# Designing a minibinder against a YwqK family antitoxin

The target is a toxin-antitoxin system YwqK family antitoxin from Betaproteobacteria, possibly a single domain of the full protein.

Target sequence: MKDFNKNRVNEDALEADDDVVIYNGVPFNGVGFDNFADGSVIEYETEYKNGFPHGMKKKWYKNGELAYSISYFNGLKHGEENHWYPSGQSKLFAVYEYGVKVNSILWNENGEVVERFSISQDSINFTILQKRRLLGWDHDWIT

Starting minibinder: MSRYEKLRAELEALLKRVKEKHPDDPYVKEIEKQFRELLKSAGDKDSYQELKAAYEDLKAFEKEQ

Folding the sequences together gives this model.
């Protein structure tokens, strides 16, 4: 479900009840943000659903370039994770499903690939992934 | 007791029970390893759902036995 009129709140106005993010006494639905300590530019932005990360979590460098962008589903990494160097060059690309890393590529600052990962079908982590797919990780997050 | 602490205690008890019956199972060992790594990051806002995922993995394993 998309929320076209997301409530945007500074993180210092959000509370944590255990790991559930709370705003006005209820689990938060909306966007939390925080600025660099000197107040100059945005540093973090997180989308929340029912108090857990759901959607995108972003961080920027002080120069305004995106440092990372991480996709979440119900509090678990799910979808793309991207990191960039301050220059804007790619640093990390990864794909997660239900908190399990499926693929990744790591680059150095010269744009050279220094590591590749693909989950092996005979690994324990692939078994974990398969079982999580069957569980249908879309249960209510409160309880 | 907090929701996180209750979940952690339940996972510890479940892990102890499952390890007693399956002491050398590689799947159980991997779940325990991930659980212990999550404990090192305790207090992170993102850790509850990761802990819950490990708990559900282990519950499903026990049911399948």
């Amino acid at each position: 479900m998309k929320d076209f009129n997301k409530n945007r709140v500074n993180e210092d106005a959000l509370e944590a009840d255990d790991d559930v993010v709370i705003y006005n006494g209820v689990p938060f639905n909306g966007v939390g943000f925080d600025n660099f300590a000197d107040g100059s530019v945005i540093e973090y932005e997180t989308e929340y659903k029912n108090g857990f990360p759901h959607g995108m979590k972003k961080k920027w460098y002080k120069n305004g370039e995106l440092a990372y962008s991480i996709s979440y589903f119900n509090g678990l990494k799910h979808g793309e994770e991207n990191h960039w160097y301050p220059s804007g060059q790619s640093k990390l690309f990864a794909v997660y499903e239900y908190g399990v890393k499926v693929n990744s590529i790591l680059w150095n600052e010269n744009g050279e690939v220094v590591e590749r990962f693909s989950i092996s079908q005979d690994s324990i982590n692939f078994t974990i992934l398969q079982k999580r797919r069957l569980l249908g990780w879309d249960h209510d997050w409160i309880t | 007791m907090s929701r996180y602490e209750k979940l952690r205690a339940e996972l510890e008890a479940l892990l102890k029970r499952v390890k007693e019956k399956h002491p050398d199972d590689p799947y159980v060992k991997e779940i325990e390893k991930q659980f212990r790594e999550l404990l090192k990051s305790a207090g992170d806002k993102d850790s509850y759902q990761e802990l819950k995922a490990a708990y559900e993995d282990l519950k499903a394993f026990e049911k399948e036995q």

Every structure here is modelled, and every effect on binding is a computed judgment of that modelled interface, with nothing measured in the lab.

Step 1. What happens with arginine in place of Glu50, on the binder's third helix? Result: The mutation is predicted to be beneficial, and this variant becomes the working design. Glu50 rests against the target's Leu76, while the arginine only grazes it. Elsewhere, the binder's Pro26 settles against the target's Ile124, and its Asp46 loses a salt bridge to the target's Lys57. The arginine makes no new bond that would explain the gain, though trading a negative charge for a positive one may suit a target with many acidic residues.

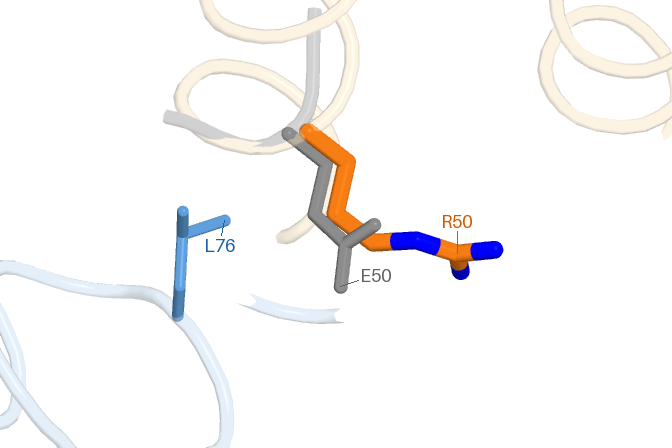
Arginine in place of Glu50 beside the target's Leu76, with the old side chain in gray, the new one in orange and target residues in blue. The close-ups each come from a single predicted structure, whose polar contacts are dashed; some don't hold up in repeat predictions, and the text doesn't count them.

Step 2. How does the design fare with glutamine in place of Glu30, on the second helix? Result: It scores below the working design, so Glu30 stays. Both side chains lie against the target's Ile124 and hydrogen bond to its Asn125, which leaves the contacts unable to account for the drop. One possibility is that a charged carboxylate accepts that hydrogen bond more strongly than a neutral amide does.

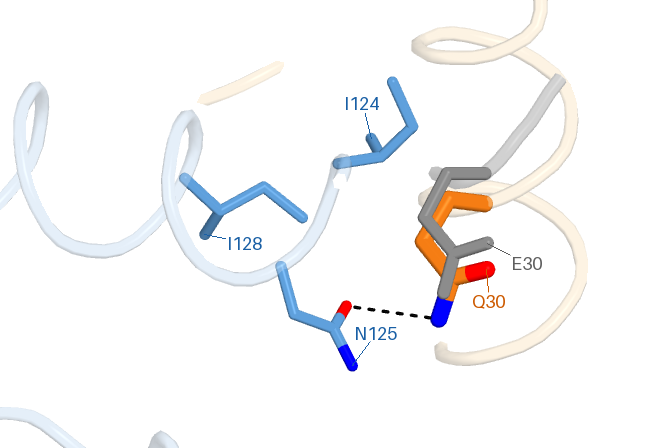
Glutamine in place of Glu30, with the target's Ile124, Asn125 and Ile128.

Step 3. What about phenylalanine in place of Tyr27, also on the second helix? Result: This is predicted to be strongly deleterious and is dropped. Tyr27 lies across Thr127, Ile128 and Lys131 on a target helix, but with phenylalanine the binder can no longer be placed reliably on the target. The two residues differ only by a hydroxyl, which suggests that the ring's polar tip matters, although no specific hydrogen bond is seen for it.

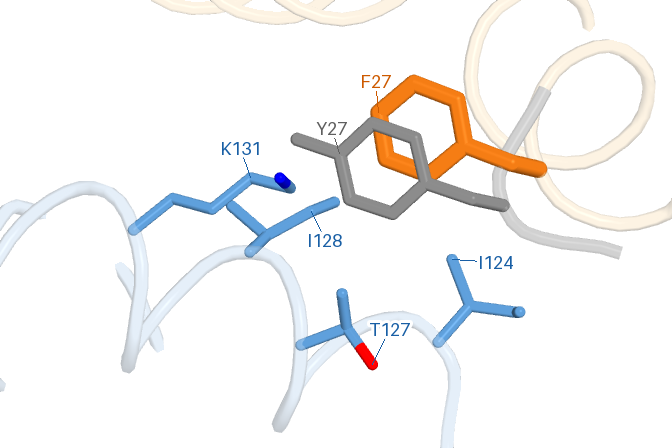
Phenylalanine in place of Tyr27, with the target's Ile124, Thr127, Ile128 and Lys131.

Step 4. What does glutamate in place of Ser41 do, farther along the same helix? Result: The variant scores about level with the working design, and Ser41 is kept. Neither residue has a lasting contact with the target, which probably explains why the added charge is tolerated. Elsewhere, the backbone of the binder's Ser47 gains a hydrogen bond to the target's Asp19, while the binder's Gln49 slips off the target's Trp141.

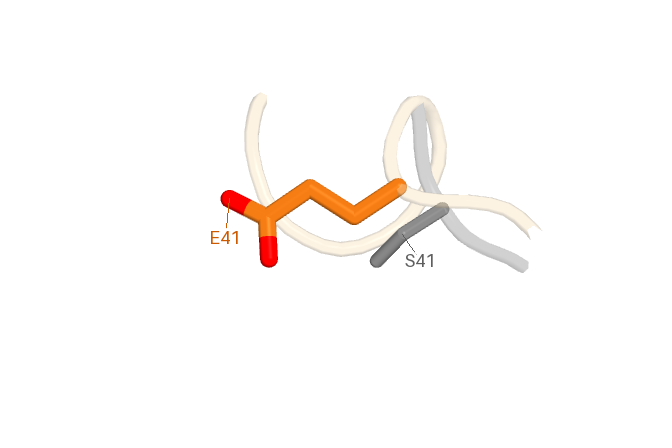
Glutamate in place of Ser41, with no target residue near enough to be drawn.

Step 5. What is the effect of serine in place of Asp57, on the third helix? Result: The score falls far below that of the working design, which keeps its aspartate. The binder's Asp57 forms a salt bridge with the target's Arg132, and the serine variant has no dependable docked position. Serine is shorter and uncharged, so the likely cause is the loss of that pairing.

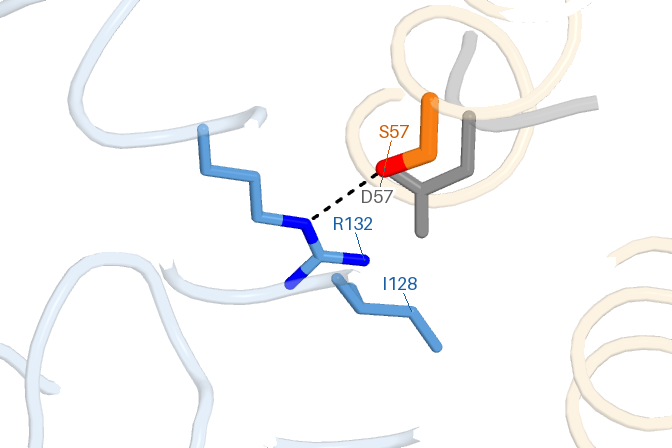
Serine in place of Asp57, with the target's Ile128 and Arg132.

Step 6. How does the third helix respond to valine in place of Gln49, aspartate in place of Arg50 and alanine in place of Glu64? Result: The combination is predicted to be strongly deleterious, and none of it is carried forward. In the working design, Gln49 touches the target's Phe52, Gly75 and Trp141 and hydrogen bonds to the backbone of its Asn74. Arg50 brushes the target's Leu76, and Glu64 forms a salt bridge with its Lys131. The variant yields no trustworthy complex. Valine and aspartate are both poor helix formers, and alanine cannot make the salt bridge, but no single mutation can be blamed.

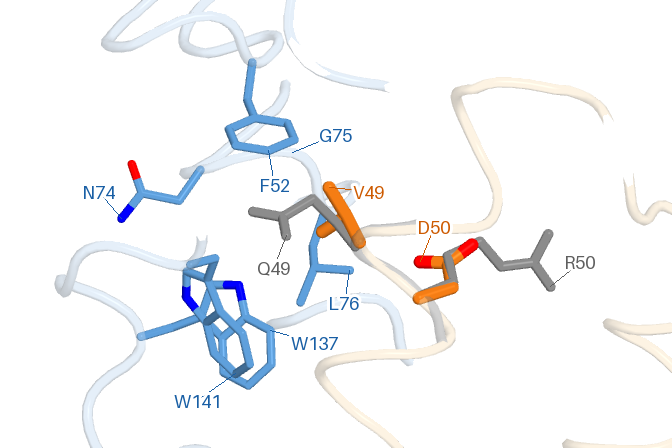
Valine in place of Gln49 and aspartate in place of Arg50, laid onto the earlier design's pose near the target's Phe52, Asn74, Gly75, Leu76, Trp137 and Trp141.

Step 7. What comes of arginine in place of Lys52, on the third helix? Result: The mutation is predicted to be neutral, so the lysine remains. The binder's Lys52 lies against the target's Trp141, and arginine reaches both Trp141 and Trp137. Long, positively charged side chains sit well on aromatic rings, and either one seems to serve here.

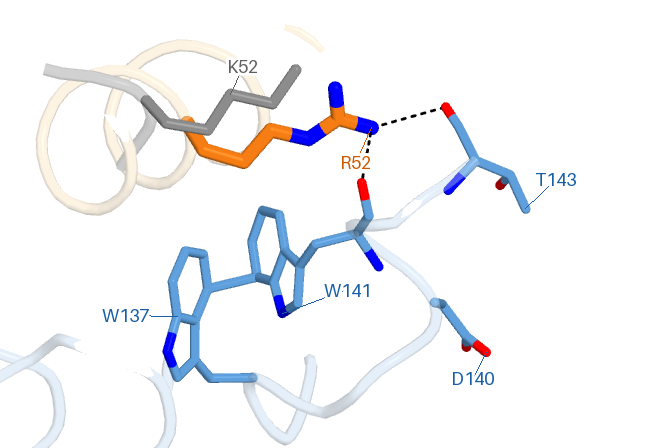
Arginine in place of Lys52, with the target's Trp137, Asp140, Trp141 and Thr143.

Step 8. What happens with asparagine in place of Asp25 and proline in place of Lys45, both in loops, together with leucine in place of Ala54 on the third helix? Result: This variant scores above the working design and replaces it, bringing all three mutations along. Position 25 has no persistent target contact before or after. Lys45 skims the target's Asp19, and proline skims both Asp19 and the target's Lys57. Leucine, like the alanine before it, only just meets the target's Arg132, and the binder's Pro26 comes away from the target's Ile124. These contacts do not explain the improvement. Proline may stiffen the loop leading into the third helix, but the credit belongs to the group.

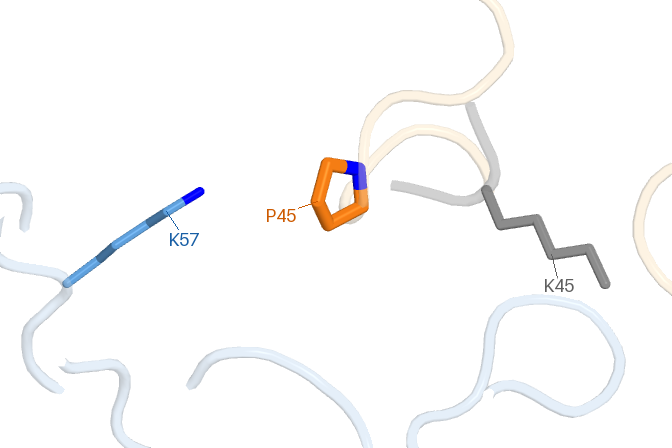
Proline in place of Lys45 near the target's Lys57, with the old binder laid onto the new pose.

Step 9. What follows from lysine in place of Tyr4 on the first helix, with methionine in place of Tyr48 and glutamine in place of Leu54 on the third? Result: The predicted effect is neutral, and the working design is unchanged. Tyr4 hardly reaches the target's Asp19, whereas lysine forms a salt bridge with it, leans on both Asp18 and Asp19, and hydrogen bonds to Asp18 through its own backbone. Methionine keeps Tyr48's contact with Asp19 but loses the target's Phe52, and position 54 stays at the fringe of the target's Arg132. The binder also gives up the hydrogen bonds from Arg3 to the target's Asp17 backbone and from Glu30 to its Asn125, along with the packing of Ile31 on its Ile128. Gains and losses may simply cancel.

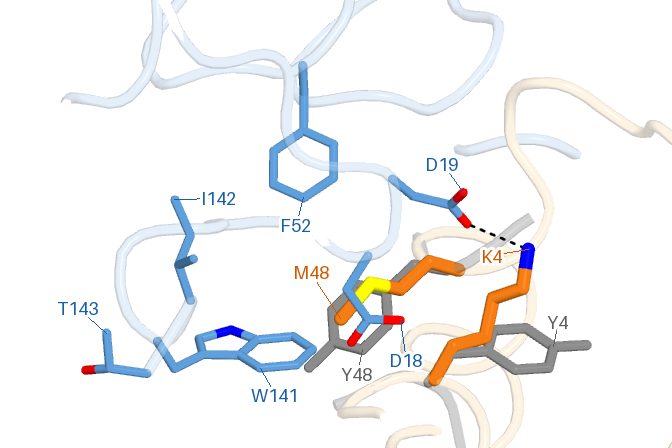
Methionine in place of Tyr48 and lysine in place of Tyr4, with the target's Asp18, Asp19, Phe52, Trp141, Ile142 and Thr143.

Step 10. How does glutamate in place of Asp57 fare? Result: It scores far below the working design and is set aside. Asp57 both packs against the target's Arg132 and forms a salt bridge with it, while the glutamate variant finds no convincing way to dock. Glutamate has the same charge but is one carbon longer, so the site appears to need its carboxylate at a particular distance from the helix.

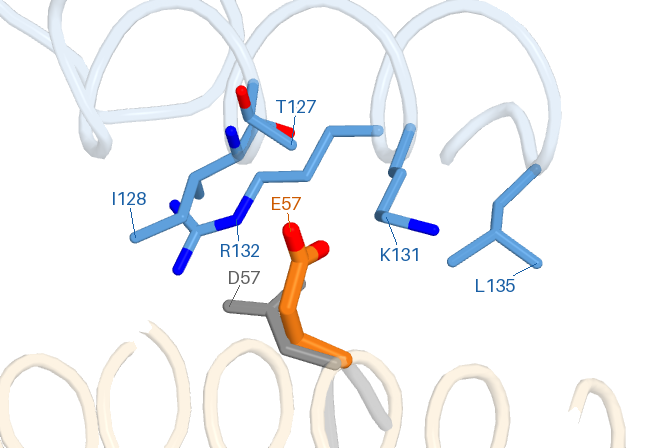
Glutamate in place of Asp57, laid onto the earlier design's pose near the target's Thr127, Ile128, Lys131, Arg132 and Leu135.

Step 11. And asparagine in place of Asp57? Result: The prediction is strongly deleterious, and Asp57 stays. Asparagine is close to aspartate in size and shape but cannot form a salt bridge with the target's Arg132, and the binder's placement again becomes uncertain. Taken with serine and glutamate, this suggests that the position needs both the negative charge and the short reach.

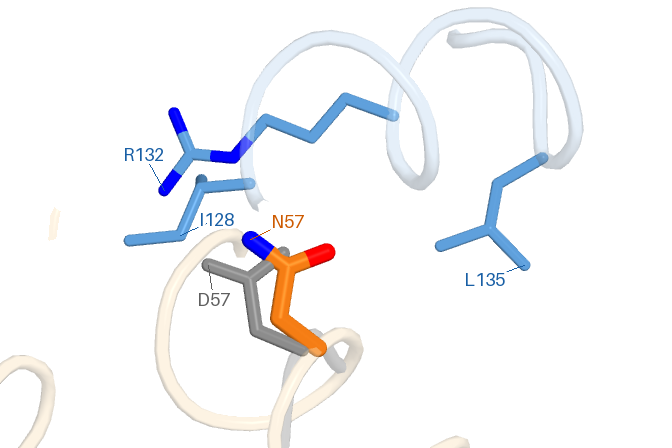
Asparagine in place of Asp57, laid onto the earlier design's pose near the target's Ile128, Arg132 and Leu135.

Step 12. What does alanine in place of Tyr27 do? Result: The variant lands far below the working design in score and is discarded. A methyl group cannot cover the target's Thr127, Ile128 and Lys131 as tyrosine does, and no reliable complex emerges. Since phenylalanine fares badly too, the site seems to call for the whole tyrosine side chain, hydroxyl included.

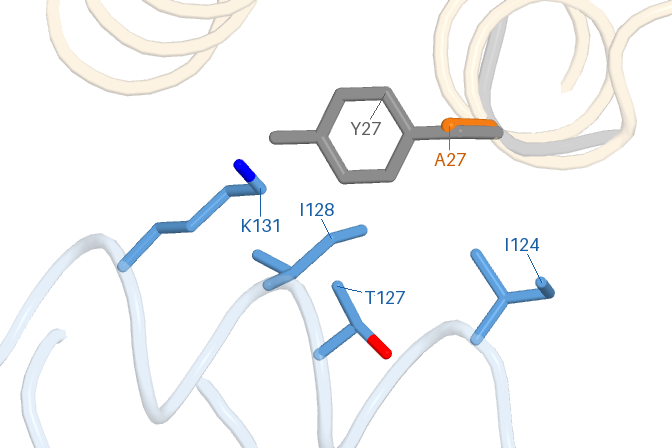
Alanine in place of Tyr27, laid onto the earlier design's pose near the target's Ile124, Thr127, Ile128 and Lys131.

Step 13. What is the effect of tyrosine in place of Arg3 on the first helix, plus lysine in place of Tyr48 and threonine in place of Lys52 on the third? Result: Together they are predicted to be deleterious, and none is kept. Arg3 packs against the target's Asp18, forms a salt bridge with it and hydrogen bonds to the backbone of Asp17. Tyrosine retains only a hydrogen bond from its own backbone to Asp18, and the binder's Tyr4 gains a similar one. Lysine at position 48 still touches the target's Asp19 and Phe52, while threonine at position 52 meets the target's Trp141 where Lys52 meets Trp137. The cost could come from any of the three mutations.

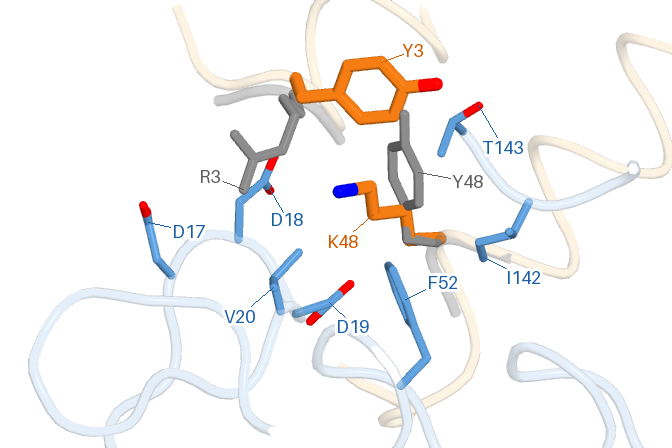
Lysine in place of Tyr48 and tyrosine in place of Arg3, with the target's Asp17, Asp18, Asp19, Val20, Phe52, Ile142 and Thr143.

Step 14. What about valine in place of Arg3, leucine in place of Ile31 and glutamine in place of Leu54, one on each helix? Result: The working design scores above this variant and stands. Valine keeps only the backbone hydrogen bond to the target's Asp18. Leucine contacts the target's Ile128 as Ile31 does, and position 54 remains marginal to its Arg132. The binder's Ser2 gains a hydrogen bond to Asp18 and its Tyr27 reaches the target's Ile124, but Glu30 loses its hydrogen bond to the target's Asn125 and Ala53 lifts off its Leu76. This may reflect a small shift in how the binder sits, which cannot be traced to one mutation.

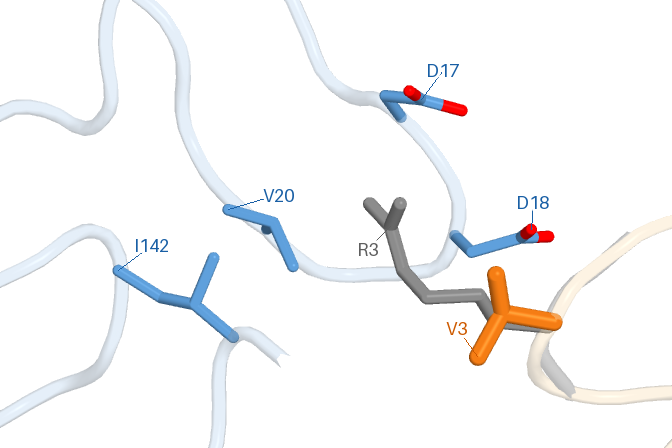
Valine in place of Arg3, with the target's Asp17, Asp18, Val20 and Ile142.

Step 15. What happens with methionine in place of Arg3 on its own? Result: The two designs score about the same, and Arg3 is retained. Methionine gives up the salt bridge to the target's Asp18 and the hydrogen bond to its Asp17, but keeps the backbone hydrogen bond to Asp18 and packs against the target's Val20. That hydrophobic contact may make up the difference. The salt bridge therefore looks replaceable, and its loss alone is unlikely to explain steps 13 and 14.

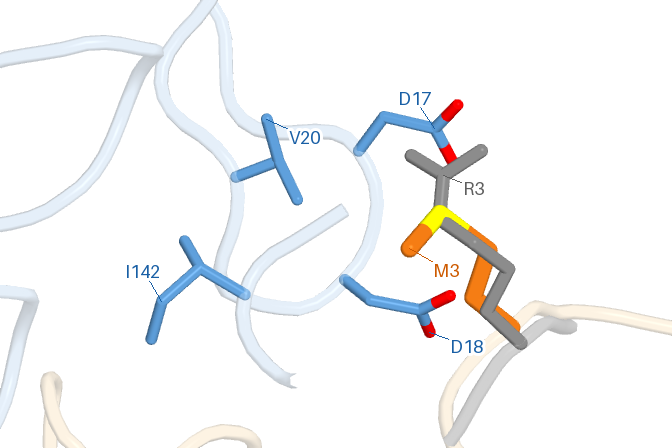
Methionine in place of Arg3, with the target's Asp17, Asp18, Val20 and Ile142.

Step 16. How does the design fare with alanine in place of Gln49, on the third helix? Result: The mutation is predicted to be beneficial and joins the working design. Glutamine touches the target's Phe52, Gly75 and Trp141 and hydrogen bonds to the backbone of its Asn74. Alanine drops that bond and nestles against Gly75 and Leu76. A small, helix-favoring residue may let the binder sit more snugly on this target loop. It also suggests that losing the glutamine's hydrogen bond is not, by itself, the trouble in step 6.

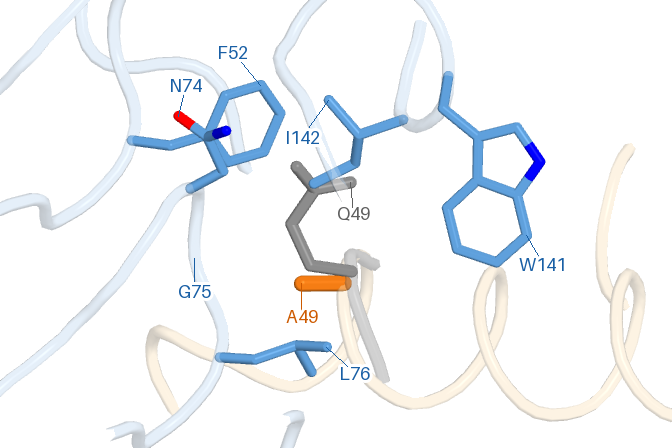
Alanine in place of Gln49, with the target's Phe52, Asn74, Gly75, Leu76, Trp141 and Ile142.

That variant is the best design overall, scoring far above the start with a confidently predicted interface. It carries asparagine in place of Asp25, proline in place of Lys45, alanine in place of Gln49, arginine in place of Glu50 and leucine in place of Ala54.

Final minibinder: MSRYEKLRAELEALLKRVKEKHPDNPYVKEIEKQFRELLKSAGDPDSYARLKALYEDLKAFEKEQ

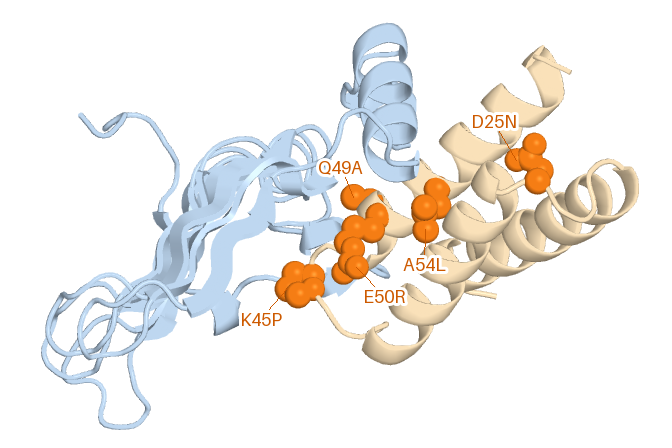
The whole final complex, with the target in pale blue, the binder in pale orange and the side chains that differ from the start as orange spheres.

So what does this target want from a binder? Above all, the predictions favor two anchors on the target helix running from Ile124 to Leu135: a tyrosine at binder position 27, lying across Ile124, Thr127, Ile128 and Lys131, and an aspartate at position 57, paired with Arg132. Next to them, glutamate is preferred to glutamine at position 30, facing the target's Asn125. The binder's Ile31 on Ile128, Gln34 bonded to Asn125 and Glu64 paired with Lys131 complete this patch, though none is tested alone.

Against the target's Gly75 and Leu76, the predictions favor a small alanine at binder position 49, with arginine preferred to glutamate at position 50. Nearby, the binder's Ala53 rests on Leu76 and Trp137, and its Tyr48 on Asp19 and Phe52. There is more freedom at position 52, where lysine or arginine suits the target's tryptophans, and at position 3, where arginine or methionine suits the stretch from Asp17 to Val20. Asn25, Pro45 and Leu54 are favored as a set. The main things to avoid are substitutions at Tyr27 and Asp57, where even the closest chemical relatives are predicted to be strongly deleterious.